# Shaping a nanobody against ribonuclease HI

The target is ribonuclease HI from Haloquadratum walsbyi J07HQW2, or possibly one domain of it. The site is a largely helical surface where aromatic and aliphatic side chains lie alongside positively charged ones.

Target sequence: MITVYTDGSVDPAEQEAGIGWILTDATGEEITHNSRIEYRESTSAEWLGVIHALSWIATHRDTDRVMIHTDSNSLAEVADGKSTPTAQSTHRWYGRFRKLTTYFDTVRVHSIASAHNRKADRLARTAYRN

Starting nanobody, 125 residues: QVQLVESGGGSVQAGGSLRLSCAASGSIDDDYDFGWFRQAPGKEREGVAALLNLVGLTYYADSVKGRFTVSLDNAKNTVYLQMNSLKPEDTALYYCAAGDILLALRKRRGTETYWGQGTQVTVSA

Folding the sequences together gives this model.
């Protein structure tokens, strides 16, 4: 099983956005990533963090089980099927997410407190700062 | 309908460089990913490099990491493959692909992946 902590970060004033994630693979190896993305609102940045992580796993690892941690309750509820997307952009991201989940046996998305997601948040912010 | 035209193939000595181009035309949207694949005679087609455009993720096969670079010129709708330090093992027909690149990399069939006709790269010892 692969476990991932993900976050997105935006700066509307500077029109900057980034994503970050921390991955622990089945051997216990830790891999981190951050990258700048096209500016979008914060919900979209958080979805793109999840989409990037799953895309990376699908291309770089052979696993059938993925656990994703996010500090977004709404993202976790939509991804778990407990809520339906209401915004057009969330429908787009959920569609890409659902397609990506077909490459795995199980993808779970759990909501966690922001205090437990600080490293992923820092990775996302530093992608467009400095 | 998407059309892909590869160019830039040719013959080169080992250690040399080539840059492949893939001009995309037709109904391209911003969600299209791009990839380079290759097939040597008698072998299965393999993924070489990909650009997952939505998230800006690049992928490289282990055999080409550090030698090949994929890039996109959005203004020209053209994806490039810069191939440096070429080896005889890199000899193959190289194909550009657009659309659902993850499907193609995992060797699954799908109707959402478009392919070019290919351009030959030959690397002599």
């Amino acid at each position: 099983m692969i476990t991932v902590y993900t976050d997105g970060s935006v700066d509307p004033a500077e029109q900057e956005a980034g994503i970050g994630w921390i991955l622990t693979d089945a051997t216990g190896e830790e891999i981190t990533h951050n990258s700048r993305i096209e500016y979008r609102e914060s919900t979209s940045a958080e979805w793109l963090g999840v989409i990037h992580a799953l895309s990376w796993i699908a291309t770089h690892r052979d696993t059938d089980r993925v656990m994703i941690h996010t500090d977004s309750n709404s993202l976790a509820e939509v991804a778990d099927g407990k809520s339906t997307p209401t915004a057009q952009s969330t429908h787009r991201w959920y569609g890409r997410f659902r397609k990506l989940t077909t490459y795995f046996d199980t993808v779970r998305v759990h909501s966690i407190a922001s205090a437990h997601n600080r490293k992923a948040d820092r990775l996302a912010r530093t992608a467009y700062r400095n | 309908q998407v059309q892909l035209v590869e160019s830039g193939g040719g013959s080169v000595q080992a250690g040399g460089s080539l840059r492949l181009s893939c001009a995309a035309s037709g109904s391209i949207d911003d969600d299209y990913d791009f990839g380079w694949f290759r097939q040597a005679p008698g072998k299965e087609r393999e993924g070489v490099a990909a650009l997952l455009n939505l998230v800006g993720l690049t992928y490289y096969a282990d055999s080409v990491k550090g030698r090949f670079t994929v890039s996109l010129d959005n203004a020209k709708n053209t994806v490039y493959l810069q191939m440096n330090s070429l080896k005889p093992e890199d000899t193959a027909l190289y194909y550009c692909a657009a659309g659902d690149i993850l499907l193609a990399l995992r060797k699954r069939r799908g109707t959402e992946t478009y392919w070019g006709q290919g351009t030959q790269v030959t690397v002599s010892a």

Numbering runs sequentially along each chain and follows no antibody scheme. All structures and binding effects here are computed, so experiments might tell a different story.

At the outset, all three binding loops engage. In CDR1, Asp31 and Asp33 form salt bridges with target Arg92 and Arg96, respectively. CDR2 lays Leu54, Val55, Leu57 and Tyr59 across a patch that includes target Ile51, His52, Trp56, Thr59 and Trp93, while CDR3 gathers around target Lys99 and Tyr103. Each round mutates the baseline, meaning the best nanobody so far.

## Round 1

Tyrosine in place of Asp100: predicted binding holds roughly steady versus the baseline. This CDR3 position gives up its salt bridge with target Lys99, but the ring rests against target Arg96 and Lys99 and hydrogen-bonds to the lysine's backbone. Elsewhere, binder Asp30 and Arg106 gain salt bridges while CDR3 loses backbone hydrogen bonds. The changes plausibly cancel, and the aspartate stays.

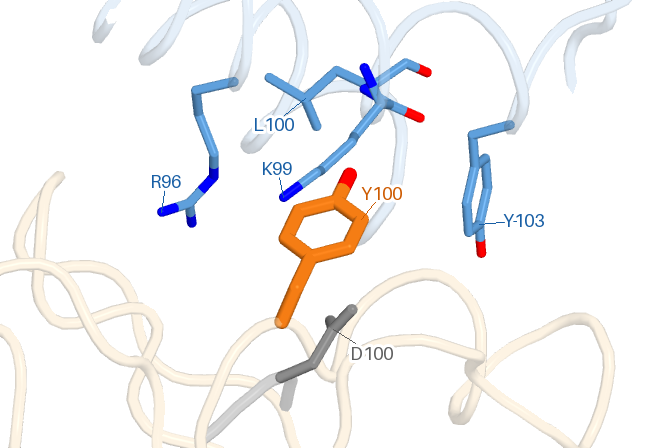
Tyrosine in place of Asp100, with the old side chain gray, the new one orange, and target Arg96, Lys99 and Tyr103 blue. The close-ups each come from a single predicted structure, whose polar contacts are dashed; the text goes by what most predictions agree on, which may be fewer bonds.

## Round 2

With asparagine in place of Asp31, the modelled association is about as strong as in the baseline. The CDR1 salt bridge to target Arg92 disappears, and the neutral amide only grazes that arginine and target Arg96. This charge pair seems to contribute little, as is common where water competes for the charges. The mutation is not kept.

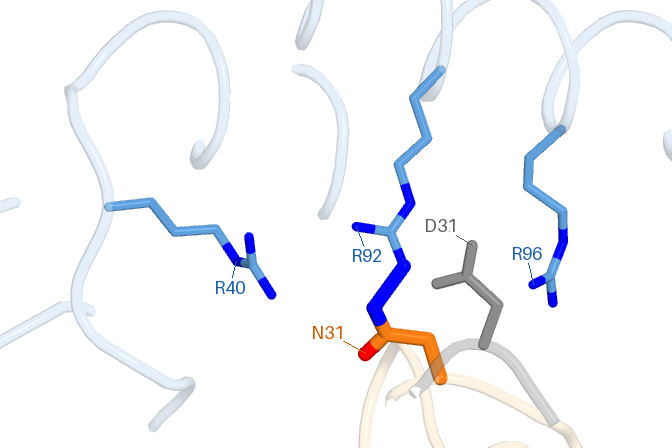
Asparagine in place of Asp31, with target Arg40, Arg92 and Arg96.

## Round 3

With isoleucine in place of Leu54 and alanine in place of Glu112, the binder's predicted hold is essentially unchanged. In CDR2, Leu54 touches target Leu48, Trp93 and Arg96; isoleucine keeps only the tryptophan, though binder Leu52 now meets target Ser55. In CDR3, alanine drops the salt bridge from Glu112 to target Lys99, which therefore looks dispensable. Neither mutation is carried forward.

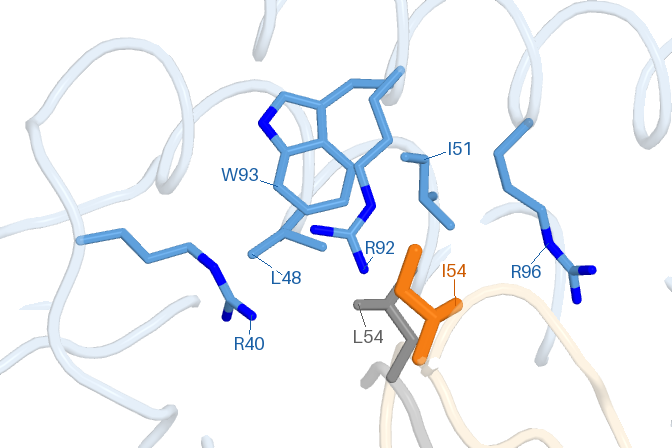
Isoleucine in place of Leu54, with target Leu48, Trp93 and Arg96.

## Round 4

Should the binder carry serine in place of Asp30 and isoleucine in place of Leu102, its affinity is predicted to rise. Asp30 in CDR1 has no lasting partner, and serine merely brushes target Arg92. In CDR3, isoleucine preserves the leucine's contact with target Tyr103 and adds target Ala58, although binder Leu103 loses its backbone hydrogen bond to that tyrosine. A snugger hydrophobic fit could explain the gain, but the serine may contribute too. Both enter the baseline.

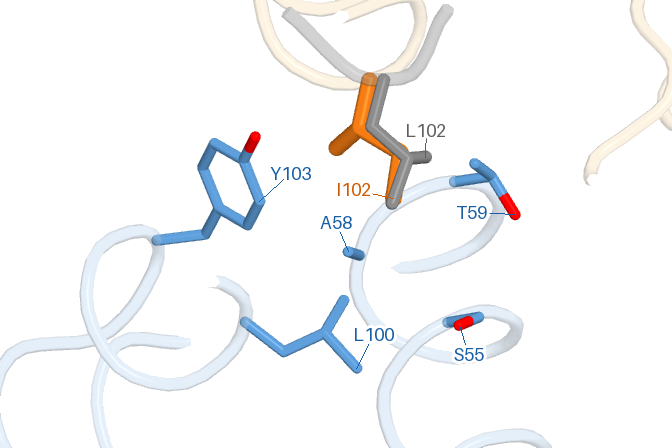
Isoleucine in place of Leu102, with target Ala58, Thr59 and Tyr103.

## Round 5

Asparagine in place of Val55 and methionine in place of Leu103: predicted binding deteriorates sharply. Val55 in CDR2 sits against target Ile51 and His52; asparagine keeps the histidine and hydrogen-bonds to target Ser55, but loses the isoleucine. Methionine in CDR3 leans on target Tyr103 just as leucine does. A polar amide on a greasy spot is the likelier cause, though neither mutation is tested alone. Both are dropped.

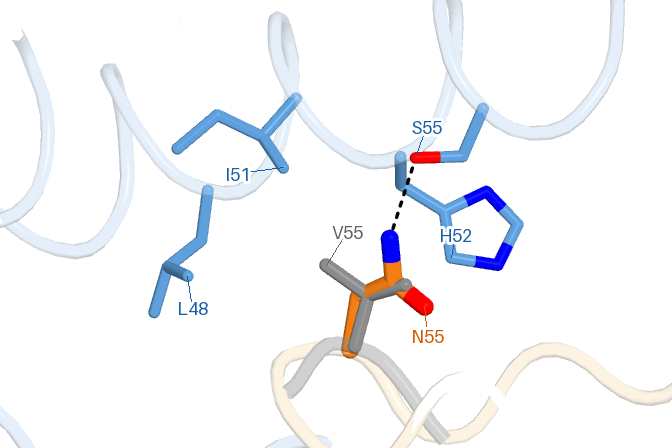
Asparagine in place of Val55, with target Ile51, His52 and Ser55.

## Round 6

With glutamine in place of Leu52, the computed association is weaker than in the baseline. Both side chains only skim target Ser55 and Thr59 from CDR2, with glutamine also approaching target Arg96. Over in CDR3, packing against target Tyr103 passes from Arg106 to Asp100. The direct contacts explain little, so perhaps leucine helps position the loops. It stays.

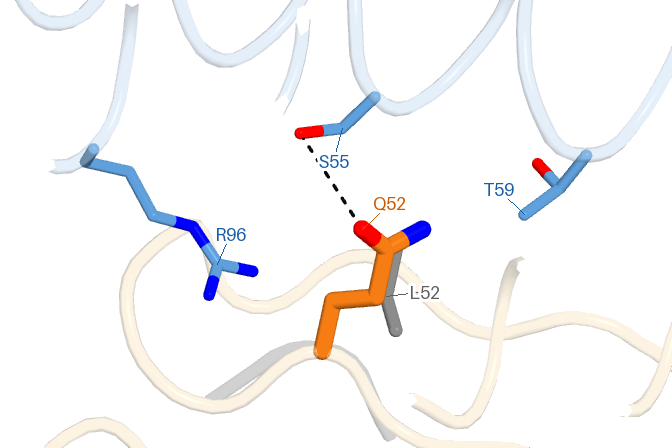
Glutamine in place of Leu52, with target Ser55, Thr59 and Arg96.

## Round 7

With alanine in place of Asp100, the binder's predicted hold is far weaker. In this baseline, the aspartate lies against target Lys99, pairs with its charge and hydrogen-bonds to target Tyr103. Alanine manages only a faint touch on the tyrosine. Read alongside round 1, this suggests that the charge can be spared only when other contacts compensate. Asp100 is retained.

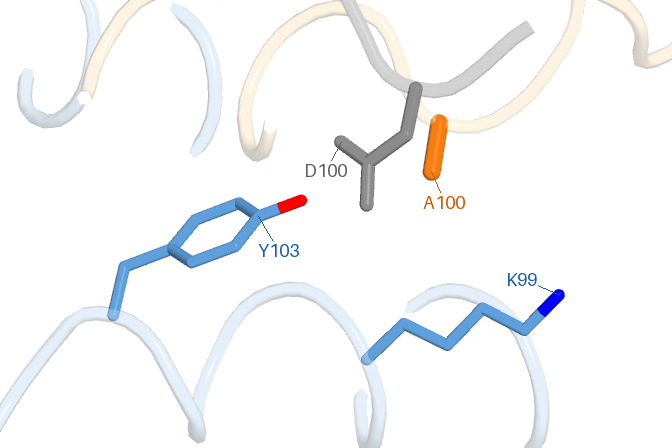
Alanine in place of Asp100, with target Lys99 and Tyr103.

## Round 8

Should the binder carry leucine in place of both Val55 and Arg106, its affinity is expected to fall steeply. In the baseline, the valine covers target Ile51 and His52, while the CDR3 arginine lies along target Tyr103 and hydrogen-bonds to the backbone of target Ala58. The variant cannot be placed reliably on the target, so there are no new contacts to interpret. The pair is discarded.

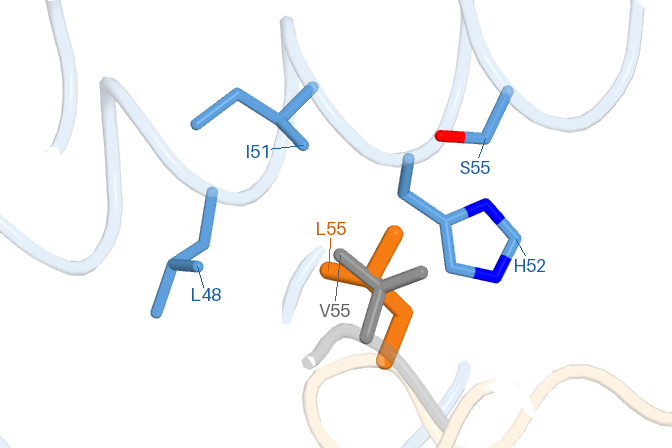
Leucine in place of Val55, with target Leu48, Ile51 and His52.

## Round 9

Glycine in place of Val55 and asparagine in place of Thr58: modelled binding deteriorates versus the baseline. Glycine has no side chain to offer target Ile51 and His52, and asparagine, also in CDR2, loses the threonine's marginal contact with target His60. Binder Ile102 meanwhile trades target Ala58 for Thr59. Lost valine packing is a reasonable but unproven explanation, and the baseline stands.

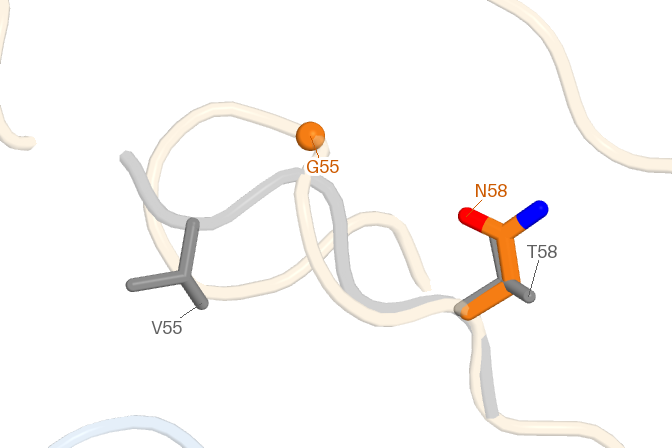
Glycine in place of Val55 and asparagine in place of Thr58, with the old binder superimposed on the new pose.

## Round 10

With leucine in place of Ile102 and arginine in place of Leu103, the predicted association is weaker. Leucine still reaches target Ala58 and Tyr103, and arginine keeps the packing against that tyrosine while adding a backbone hydrogen bond to it. These contacts do not account for the decline. Neither CDR3 mutation is adopted here.

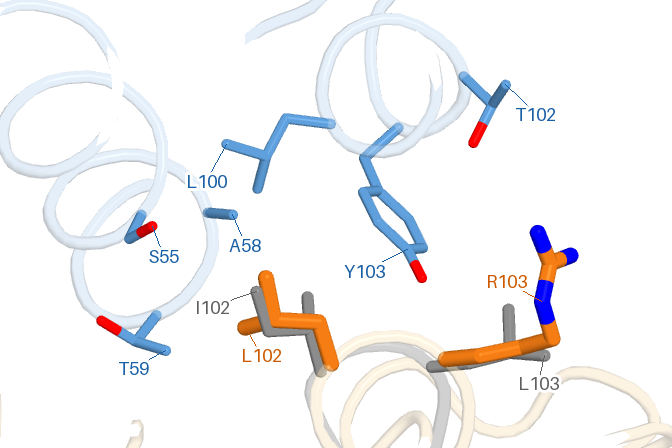
Leucine in place of Ile102 and arginine in place of Leu103, with target Ala58, Thr102 and Tyr103.

## Round 11

With threonine in place of Asp100 and proline in place of Arg106, the binder's computed hold is much weaker. Threonine hardly reaches target Lys99, forfeiting the salt bridge and the hydrogen bond to target Tyr103. Proline makes none of the arginine's contacts with target Ala58 and Tyr103. The binder shifts, and its Leu103 also leaves the tyrosine. CDR3 appears to lose its anchorage, and both mutations are set aside.

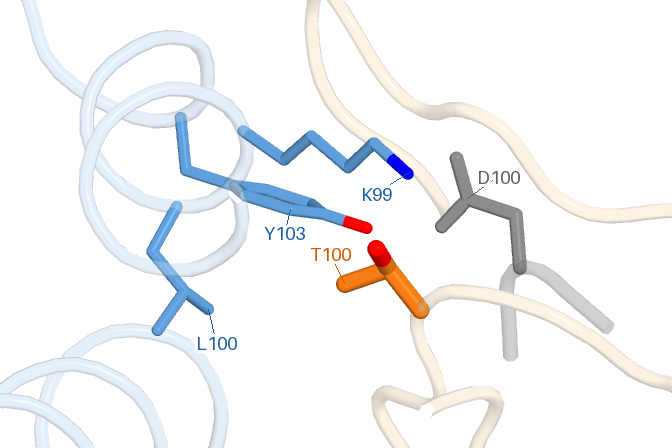
Threonine in place of Asp100, with target Lys99, Leu100 and Tyr103.

## Round 12

Should the binder carry isoleucine in place of Leu54, this time alone, its predicted affinity stays about level. Either isomer nestles against target Trp93 and Arg96. As in round 3, this spot seems indifferent to where the aliphatic chain branches. Leucine remains.

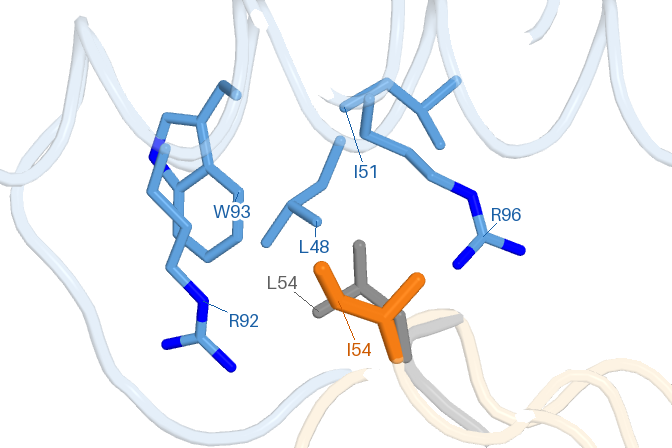
Isoleucine in place of Leu54, with target Ile51, Trp93 and Arg96.

## Round 13

Isoleucine in place of Asp31 and leucine in place of Ile102: predicted binding deteriorates greatly. Position 31 loses its salt bridge to target Arg92 and its backbone hydrogen bond to target Arg96. The binder settles differently, with Leu102 leaving target Ala58 for Ser55 and Thr59 and adding a backbone hydrogen bond to target Tyr103. Since asparagine is tolerated at 31, lost charge alone is an unlikely cause; a hydrophobic residue there, the leucine, or both may be responsible. Neither is kept.

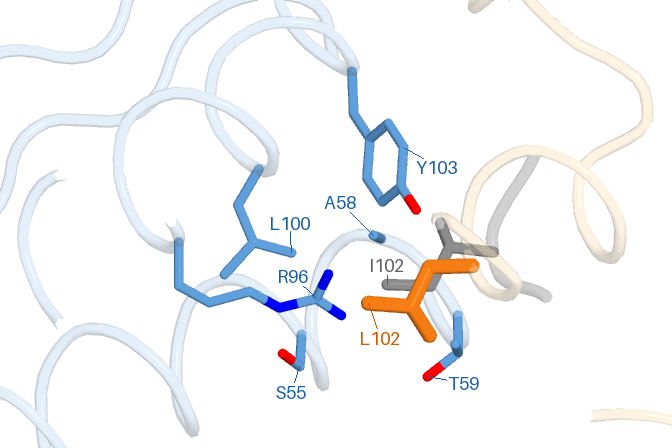
Leucine in place of Ile102, with target Ser55, Ala58, Thr59 and Tyr103.

## Round 14

With serine in place of Gly56 and arginine in place of Leu103, the modelled association is stronger than in the baseline. Position 56 in CDR2 has no persistent target contact either way. Arginine's long chain maintains the packing against target Tyr103, and the residue gains a hydrogen bond to target Thr102.

That bond may help, or serine may steady its loop. The same arginine features in the weaker variant of round 10, where it lacks this bond, so the accompanying mutations seem to matter. Both mutations from this round join the baseline.

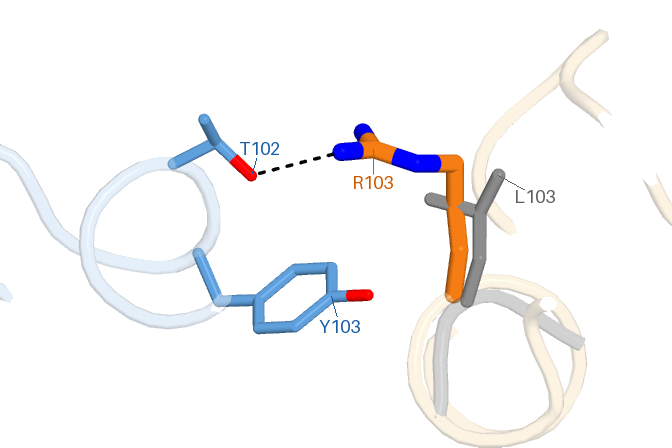
Arginine in place of Leu103, with target Thr102 and Tyr103.

## Round 15

With serine in place of Leu54 and tryptophan in place of Asp100, the binder's predicted hold is far weaker. No trustworthy arrangement of the complex emerges, so any explanation is tentative. Serine may be too small and polar to cover target Trp93 and Arg96, and tryptophan cannot reproduce the salt bridge to target Lys99. The baseline is unchanged.

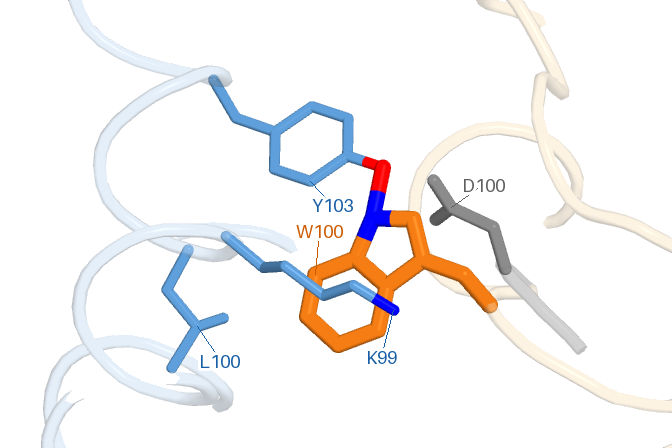
Tryptophan in place of Asp100, with target Lys99, Leu100 and Tyr103.

## Round 16

Should the binder carry tyrosine in place of Asp33 and aspartate in place of Leu57, its affinity is predicted to drop a long way. In CDR1, the salt bridge to target Arg96 gives way to packing against it and hydrogen bonds to it and target Ser55. In CDR2, Leu57 spans target His52, Ser55 and Trp56, whereas aspartate retains only the histidine. Binder Ser30 gains a hydrogen bond to target Arg92, but the new bonds apparently cannot repay the lost charge pairing and hydrophobic cover. Both mutations are rejected.

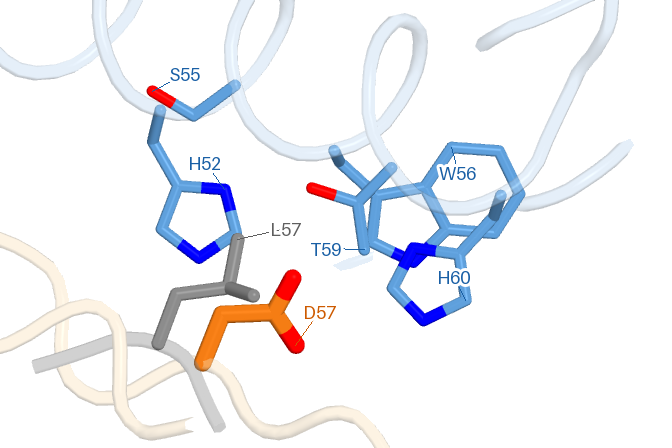
Aspartate in place of Leu57, with target His52, Ser55 and Trp56.

## Round 17

Isoleucine in place of Tyr32: predicted binding improves over the baseline. Neither residue engages the target consistently, so direct contacts offer no explanation. The position lies between Asp31 and Asp33 in CDR1 and might influence how they face the target's arginines. The mutation is kept.

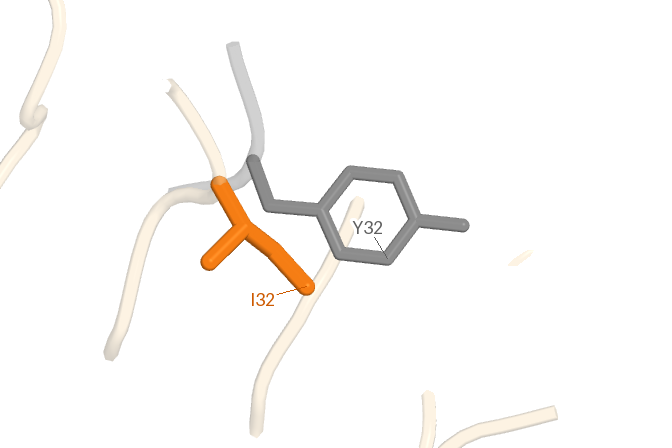
Isoleucine in place of Tyr32, with no target residue near enough to show.

## The resulting design

The best design is the one from round 17, carrying Ser30, Ile32, Ser56, Ile102 and Arg103. It is predicted to bind far better than the starting nanobody, and its interface is modelled with confidence.

Final sequence: QVQLVESGGGSVQAGGSLRLSCAASGSIDSDIDFGWFRQAPGKEREGVAALLNLVSLTYYADSVKGRFTVSLDNAKNTVYLQMNSLKPEDTALYYCAAGDIIRALRKRRGTETYWGQGTQVTVSA

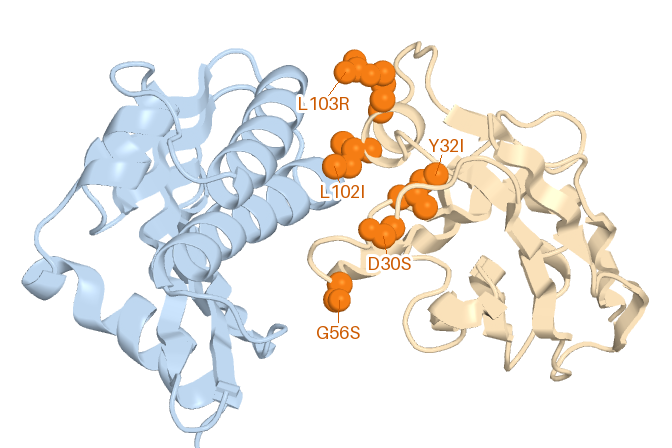
The final complex, with the target pale blue, the binder pale orange and side chains that differ from the start as orange spheres.

## What this target wants from a binder

In CDR2, the predictions favor aliphatic side chains: valine at 55 against target Ile51 and His52, leucine at 57 against target Trp56, leucine at 52, and leucine or isoleucine at 54 against target Trp93. Binder Tyr59 covers target Thr59 and His60, but is never varied.

Facing the target's basic residues, they favor Asp100 opposite Lys99, with tyrosine a comparable alternative in the starting design. Binder Asp33 pairs with target Arg96, although its contribution is not isolated. The charges on binder Asp31 and Glu112 appear less important.

Around target Tyr103, the preferred CDR3 combines Ile102, Arg103 and Arg106, which offer both packing and hydrogen bonds. Arg103 is accommodated despite the nearby positive charge of target Lys99, and Arg106 ends up bonding to the target backbone at Ala58, Arg61 and Tyr103. The gains with Ile102 and Arg103 come alongside Ser30 and Ser56, respectively, so they are best treated as pairs. Ile32 shows that a position without direct contacts can matter too.

The predictions argue against glutamine at binder position 52 and alanine at 100. Less directly, from paired mutations, they also discourage replacing Val55 or Arg106, and trading CDR2's hydrophobic cover for polar side chains, even when a new hydrogen bond forms.